Client: My target is a RING-type domain-containing protein from malvids: MNLMRQKEEDLIQATRRAMELEACLRKAEMESESWQRLARANEAMVMDLSNTLEQVKERIVLISNRAEDSESVCCDSCDDDNREQELKEERRKLACKRCNSRNSCVLLLPCRHLCSCKQCEAFLVSCPVCNSAKVASMEVFWF

My starting design is a 66-residue minibinder: PIPKFLRIGLESMKKGEFSIEELPALKDMYKSIMELDTPEEKEKGMKDLQEFLNFVKSILDQILNN

This is the structural model for those sequences.
């Protein structure tokens, strides 16, 4: 009977070790799957945002150059008038919502609206786009 | 260790300053995280990158959709 008891104790100890190893394996598998899902999502987003960034850079340059262009065109073309109207609307959308003079360069938090210039931000208590309270702000540099 | 440019980006988010000109290295950030030694380091790097990418997406979408 002493041999039977020793074998039972060995089995209990081996079972405990096996359970501990199994728990370590499950944890390692969960961690591996977690970062791989994040990696696939991040890879897709990096590709998408890289393309979007190039579009944004082109838009900002186009709007800035158009606004500083001193060329006066006497041609009364409907196509020219439509493009000029569209560019003015895009500049207005990007302008500070308080002063309408400077480009928006301050992101309000927590709403994340890009709606104010650096000078006007100090006077804002709430977001002029959504009326949410301003908790914090962040300066965004376009160039 | 987290890639230097991602660390600068995350710190800029916290300090209240952000430069769009510093974004062209997004692919390099991803690649550098994939080269980390352990799954724990990769997971932390990918969580930090995801937070940064979501922030960038929020800004760029407003510029294009406004």
């Amino acid at each position: 009977m002493n041999l039977m008891r020793q074998k039972e104790e060995d089995l209990i100890q081996a079972t405990r070790r096996a359970m501990e190893l199994e728990a370590c394996l499950r944890k390692a598998e969960m961690e591996s799957e977690s970062w791989q899902r994040l990696a696939r999502a991040n890879e897709a987003m990096v590709m998408d945002l890289s393309n979007t960034l190039e579009q944004v850079k082109e838009r900002i340059v186009l709007i800035s150059n158009r606004a500083e262009d001193s060329e006066s065109v006497c041609c009364d073309s409907c196509d020219d008038d439509n493009r000029e109207q569209e560019l003015k609307e895009e500049r207005r959308k990007l302008a500070c919502k308080r002063c309408n003079s400077r480009n928006s360069c301050v992101l309000l938090l927590p709403c994340r609206h890009l709606c104010s210039c650096k000078q006007c931000e100090a006077f804002l208590v709430s977001c002029p786009v959504c009326n949410s309270a301003k908790v914090a702000s962040m300066e965004v540099f376009w160039f | 260790p987290i890639p230097k440019f991602l660390r600068i980006g995350l710190e800029s988010m916290k300090k209240g300053e952000f430069s769009i000109e510093e974004l062209p290295a997004l692919k390099d950030m991803y690649k550098s995280i994939m080269e980390l030694d352990t799954p724990e380091e990769k997971e932390k790097g990918m969580k930090d990158l995801q937070e940064f990418l979501n922030f960038v997406k929020s800004i760029l979408d407003q510029i294009l959709n406004n």

How does it sit?

Consultant: The structures and binding outcomes here are all computed predictions, not measurements. Binder helices 2 and 3 lie along a long target helix, from about Trp35 to Arg59. Helix 3 also reaches the target's strands, and the binder's short strand pairs with the backbone of target Glu139 and Phe141.

Client: The first step is N66G, at the binder's tail, where Asn66 grazes target Lys93. With that substitution alone, would binding remain the same?

Consultant: Yes, it is predicted to. Gly66 also grazes Lys93, so this side chain seems dispensable. The starting design remains the baseline, which only an improvement replaces.

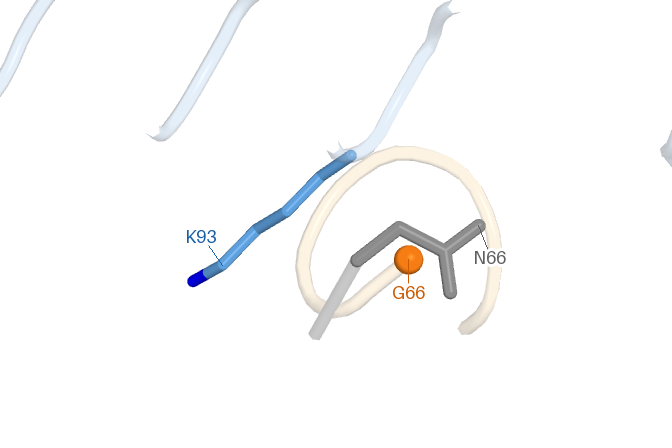
N66G beside target Lys93, with the old side chain gray, the new one orange and target residues blue. The close-ups each come from a single predicted structure, whose polar contacts are dashed; a bond that most other predictions lack is treated as absent in the text.

Client: Binder Lys27, in helix 2, rests on target Val46 and Met47. Is K27G likely to hurt?

Consultant: No, the predicted interaction stays about the same. Glycine only brushes Val46, which suggests the lysine's contacts add little.

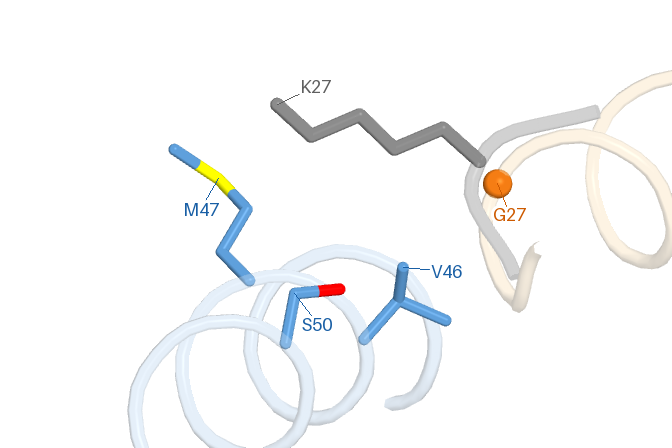
K27G with target Val46, Met47 and Ser50.

Client: Binder Leu49, in helix 3, touches target Asn42. Does L49F leave the target bound more firmly?

Consultant: No, about as firmly in the model. The ring keeps Asn42 and adds target Val46, but binder Lys27 loses Val46 and binder Tyr30 loses Asn42, perhaps an even trade.

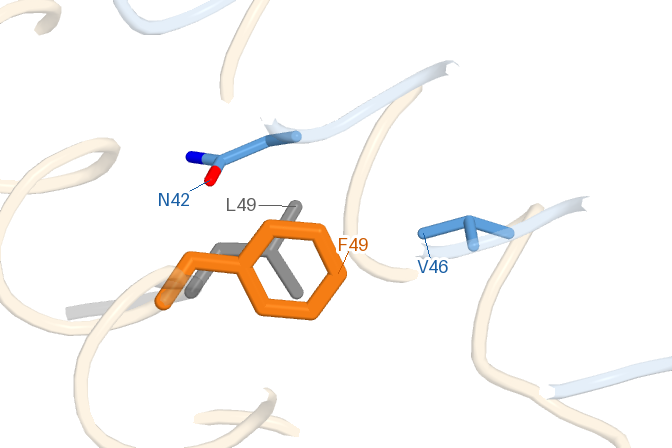
L49F with target Asn42 and Val46.

Client: Binder Leu53, in helix 3, nestles among target Asn42, Met45, Val46 and Leu49. Is L53I predicted to be the better binder?

Consultant: No, predicted worse. Isoleucine loses target Leu49 while keeping the rest. Branching nearer the backbone probably fits this largely hydrophobic patch less well.

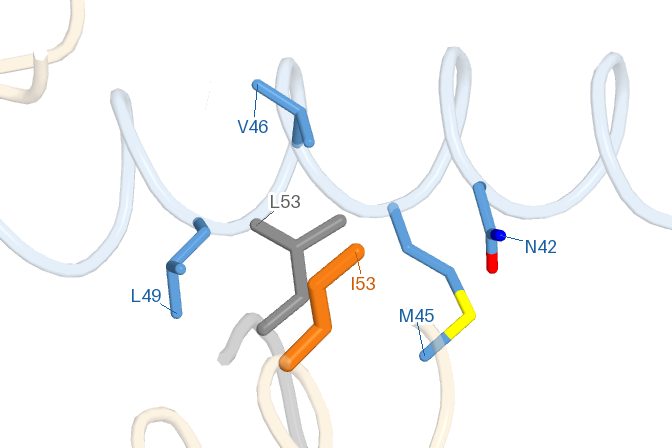
L53I with target Asn42, Met45, Val46 and Leu49.

Client: If L53T replaced that same leucine, would binding remain the same?

Consultant: No, it is predicted to fall sharply. Threonine keeps only target Leu49. Being shorter, polar and also branched near the backbone, it probably leaves the patch poorly filled.

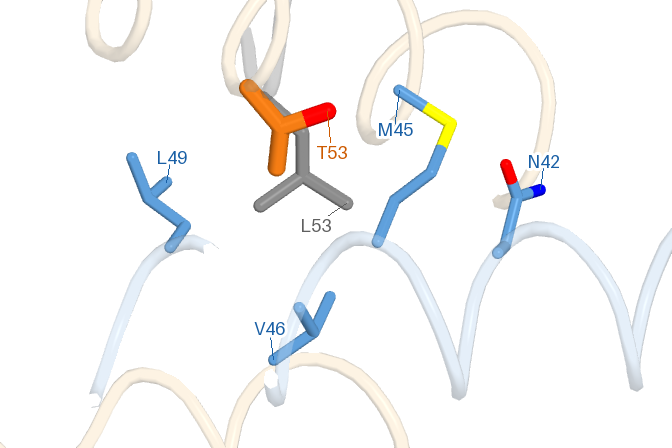
L53T with target Asn42, Met45, Val46 and Leu49.

Client: Binder Ser58, in helix 3, just reaches target Arg112. Is S58D likely to hurt?

Consultant: No, binding is expected to stay about level. Asp58 forms a salt bridge with Arg112, but binder Ile59 loses target Val140, which may offset it.

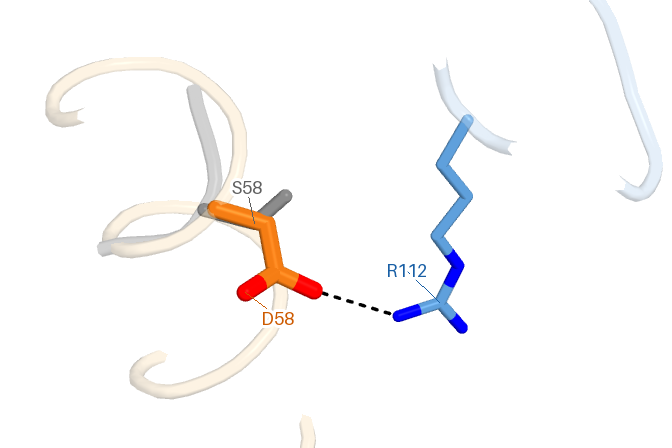
S58D with target Arg112.

Client: Binder Met46, in helix 3, lies against target Leu38, Ala39 and Asn42. Does M46F hold the target more firmly?

Consultant: No, the predicted hold is similar. Phenylalanine keeps those partners and adds target Trp35. Binder Glu43 loses Trp35 and binder Tyr30 loses Asn42, so the bulk seems merely to redistribute packing.

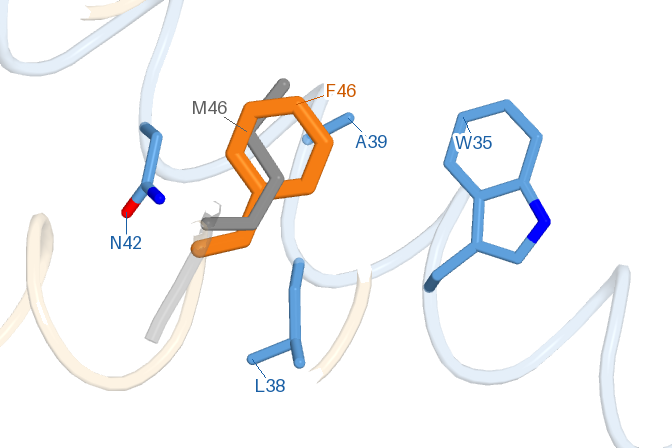
M46F with target Trp35, Leu38, Ala39 and Asn42.

Client: Glu17, on the binder's strand, leans on target Phe141. Is E17D predicted to be better?

Consultant: No, predicted comparable. Asp17 keeps Phe141 but sits near the like charge of target Glu139. Backbone pairing may matter more here than the acid's length.

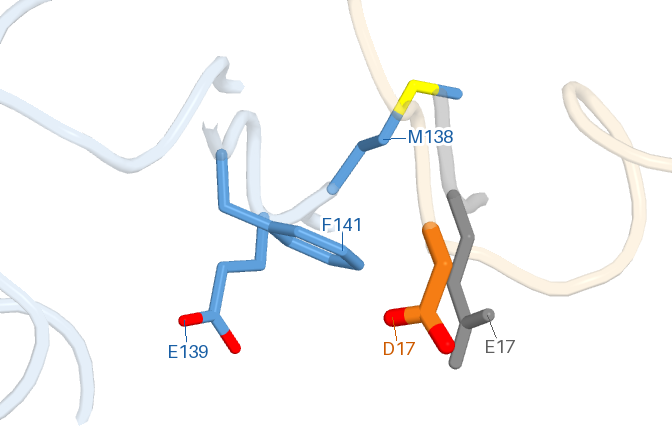
E17D with target Met138, Glu139 and Phe141.

Client: Back to binder Lys27, on target Val46 and Met47. With K27P alone, would binding remain the same?

Consultant: Yes, roughly, by prediction. Pro27 retains Val46. Proline often disrupts helices, but may be tolerated this near the start of one.

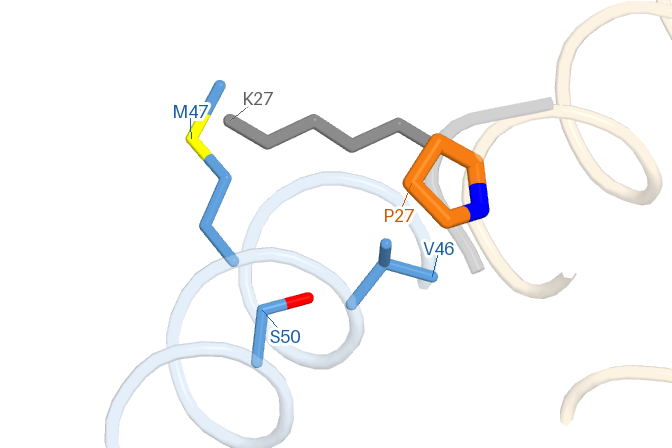
K27P with target Val46, Met47 and Ser50.

Client: Binder Tyr30, in helix 2, contacts target Ala39, Asn42 and Glu43, and hydrogen-bonds to the Ala39 backbone. Is Y30H likely to hurt?

Consultant: No, the modelled interaction is about as strong. Histidine keeps the hydrogen bond and the packing against Asn42 and Glu43, so another ring with a donor apparently serves.

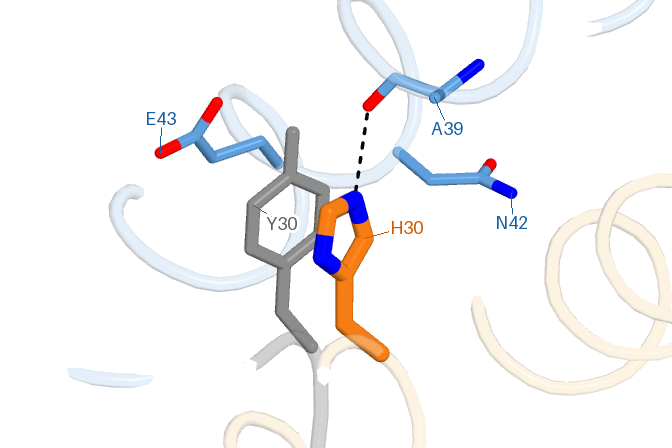
Y30H with target Ala39, Asn42 and Glu43.

Client: Binder Lys47, in helix 3, touches target Leu38. Does K47L bind more firmly?

Consultant: No, about as firmly, as computed. Leucine touches Leu38 too, probably doing what the lysine's hydrocarbon stem already does.

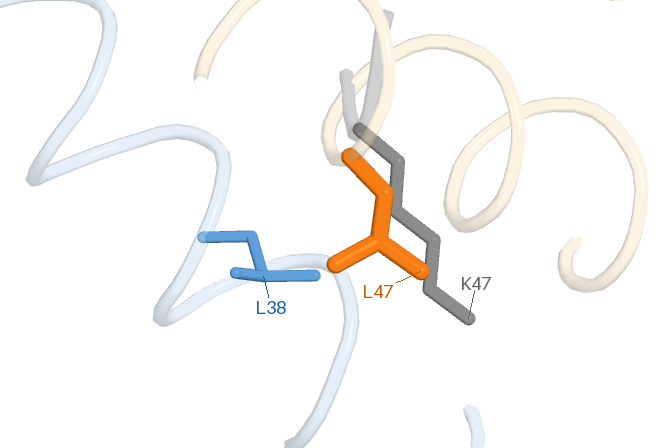
K47L with target Leu38.

Client: Y30D replaces the binder ring lying on target Ala39, Asn42 and Glu43. Is it predicted to be better?

Consultant: No, predicted worse. Aspartate loses the hydrogen bond and the Asn42 contact, and brings negative charge beside target Glu43. Both the losses and the repulsion plausibly contribute.

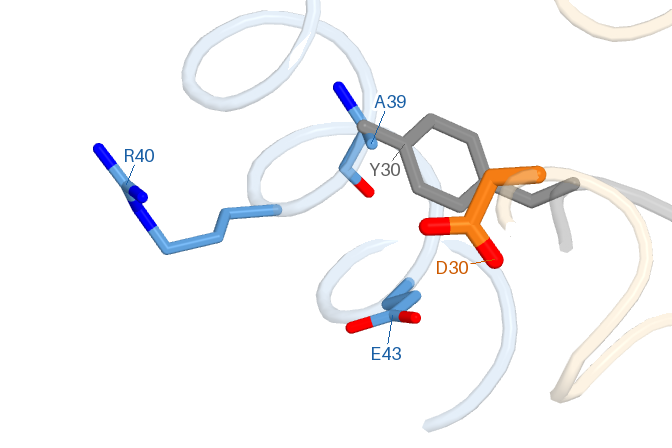
Y30D with target Ala39, Arg40 and Glu43, the old binder laid onto the new pose.

Client: Binder Asn54, in helix 3, skims target Met45 and Arg112. With N54Q alone, would binding remain the same?

Consultant: No, it is predicted to increase. Gln54 settles against Met45, its extra methylene probably supplying the reach. N54Q is carried forward into the baseline.

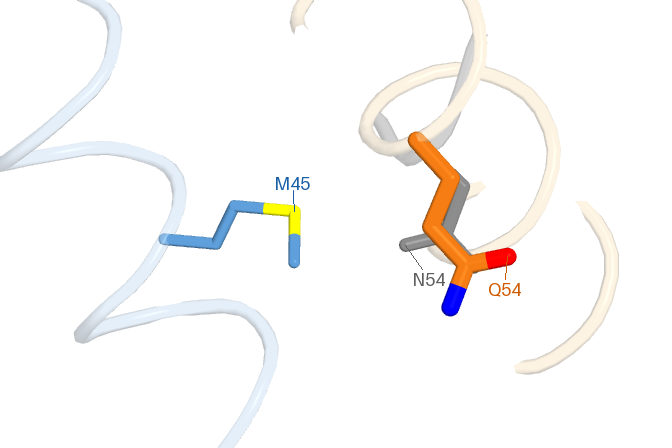
N54Q with target Met45.

Client: Ile20, in a binder loop, touches target Trp142 and pairs with the backbone of target Phe141. Is I20K likely to hurt?

Consultant: Yes, the prediction is weaker binding. Lys20 makes no lasting contact, and binder Glu17 loses Phe141. A hydrophobic side chain here probably secures the end of the strand pairing.

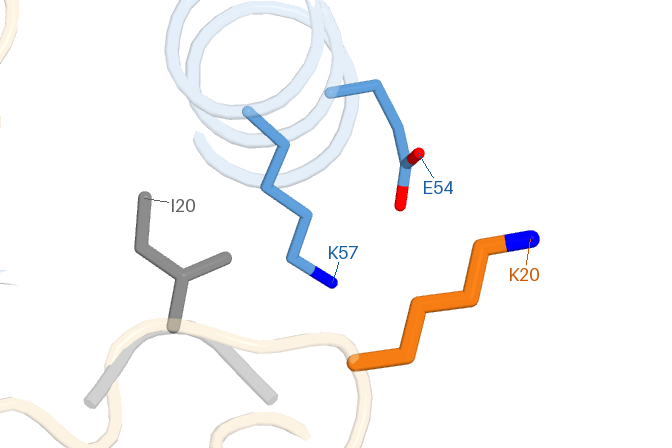
I20K with target Glu54 and Lys57, the old binder laid onto the new pose.

Client: Binder Asp61, in helix 3, has no consistent target partner. Does D61R leave the target bound more firmly?

Consultant: No, less firmly in the model. Arg61 has no partner either, so the contacts don't explain the cost of this charge reversal.

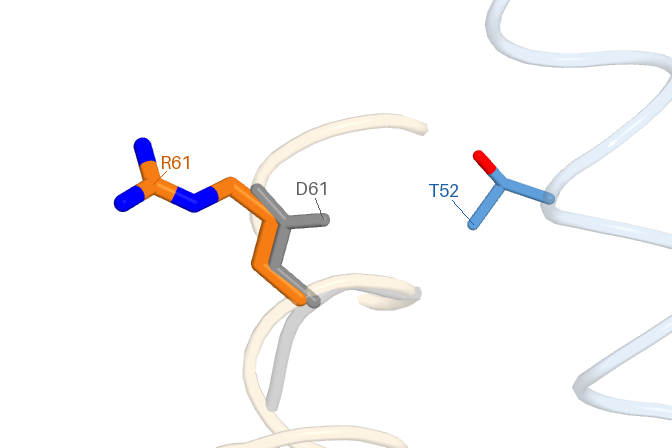
D61R with target Thr52.

Client: Binder Ile33, in helix 2, also makes no stable target contact. Is I33T predicted to be the better binder?

Consultant: Yes, predicted better. The smaller, more polar threonine stays clear of the target too, leaving the gain unexplained by contacts. The baseline is now I33T/N54Q.

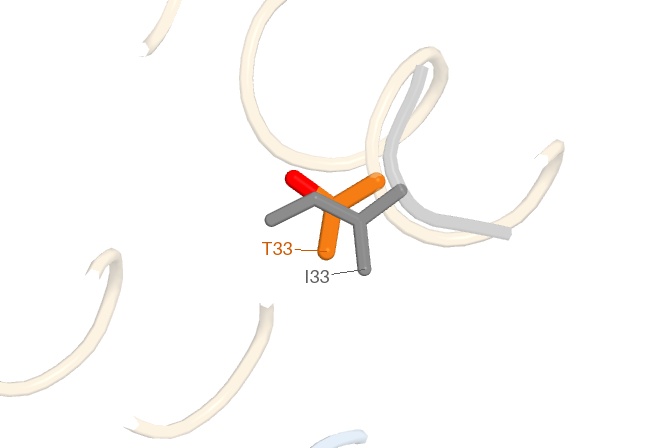
I33T, with no target residue close enough to be drawn.

Client: On this baseline, binder Leu49 still touches target Asn42. If L49F were the only difference, would binding remain the same?

Consultant: No, a large drop is predicted. The ring again adds target Val46 as binder Lys27 loses it. Among other shifts, binder Ser19 loses target Phe141 and binder Glu43 loses target Trp35. This baseline may accommodate the bulk less easily, though neither carried substitution can be singled out.

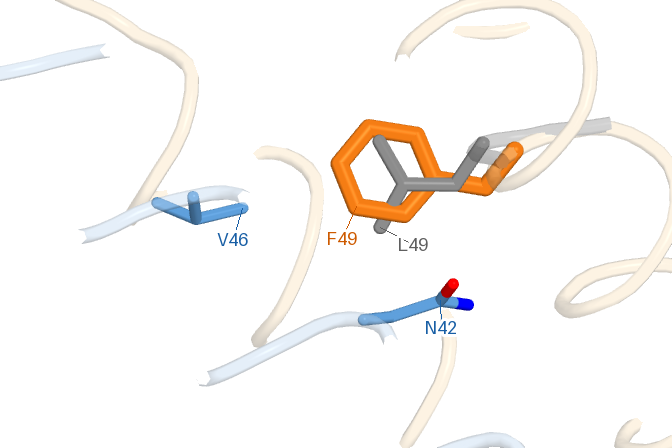
L49F with target Asn42 and Val46.

Client: Binder Glu43, in helix 3, hydrogen-bonds to target Ser34 and rests on target Trp35. Is E43G likely to hurt?

Consultant: No, predicted binding hardly changes. Glycine only brushes target Trp35 and Leu38, so that peripheral hydrogen bond seems to add little.

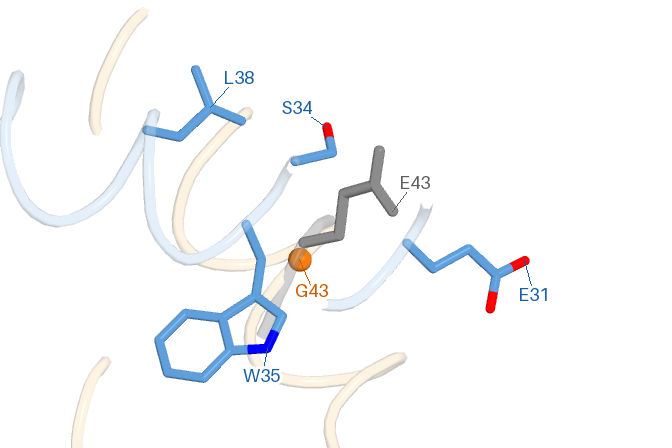
E43G with target Glu31, Ser34, Trp35 and Leu38.

Client: Binder Ser58 still grazes target Arg112. Does S58D bind more firmly than the present baseline?

Consultant: No, far less firmly, by prediction. The salt bridge with Arg112 forms again, but binder Gln54 loses target Met45 and binder Ser19 loses target Phe141. The bridge may come at the expense of more useful packing.

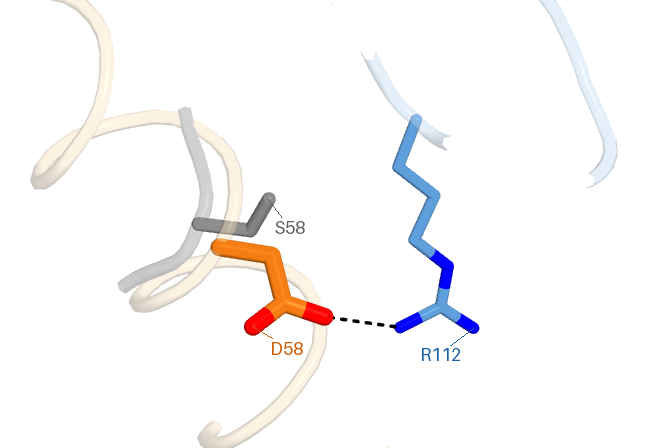
S58D with target Arg112.

Client: Which design comes out best?

Consultant: I33T/N54Q, which has a confidently modelled interface and is predicted to bind far better than the start: PIPKFLRIGLESMKKGEFSIEELPALKDMYKSTMELDTPEEKEKGMKDLQEFLQFVKSILDQILNN

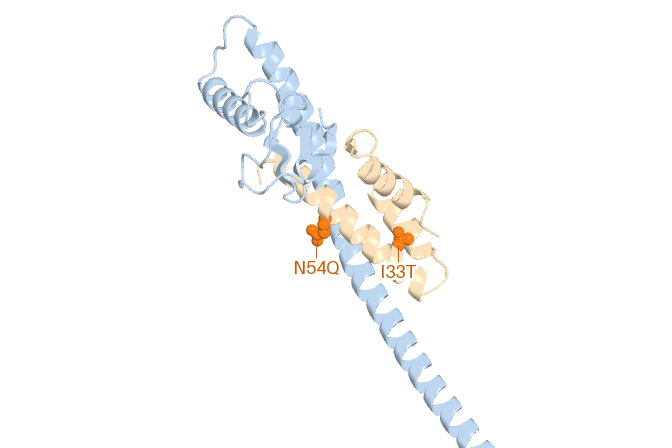
The final complex, target pale blue and binder pale orange, with the I33T/N54Q side chains as orange spheres.

Client: What does this target want from a binder?

Consultant: The predictions favor leucine at binder position 53, filling the patch around target Met45, Val46 and Leu49, with glutamine at binder 54 reaching Met45. They favor a hydrogen-bonding ring, tyrosine or histidine, at binder 30, and hydrophobic isoleucine at binder 20 beside the strand pairing. Binder Thr33 and Asp61 are preferred too, for unclear reasons, while binder positions 17, 27, 43, 46, 47 and 66 tolerate the substitutions tried.

On the binder, they disfavor isoleucine or threonine at 53, aspartate at 30, lysine at 20 and arginine at 61. With Thr33 and Gln54 in place, they also strongly disfavor Phe49 and Asp58, although each adds a contact and looks harmless on the starting design.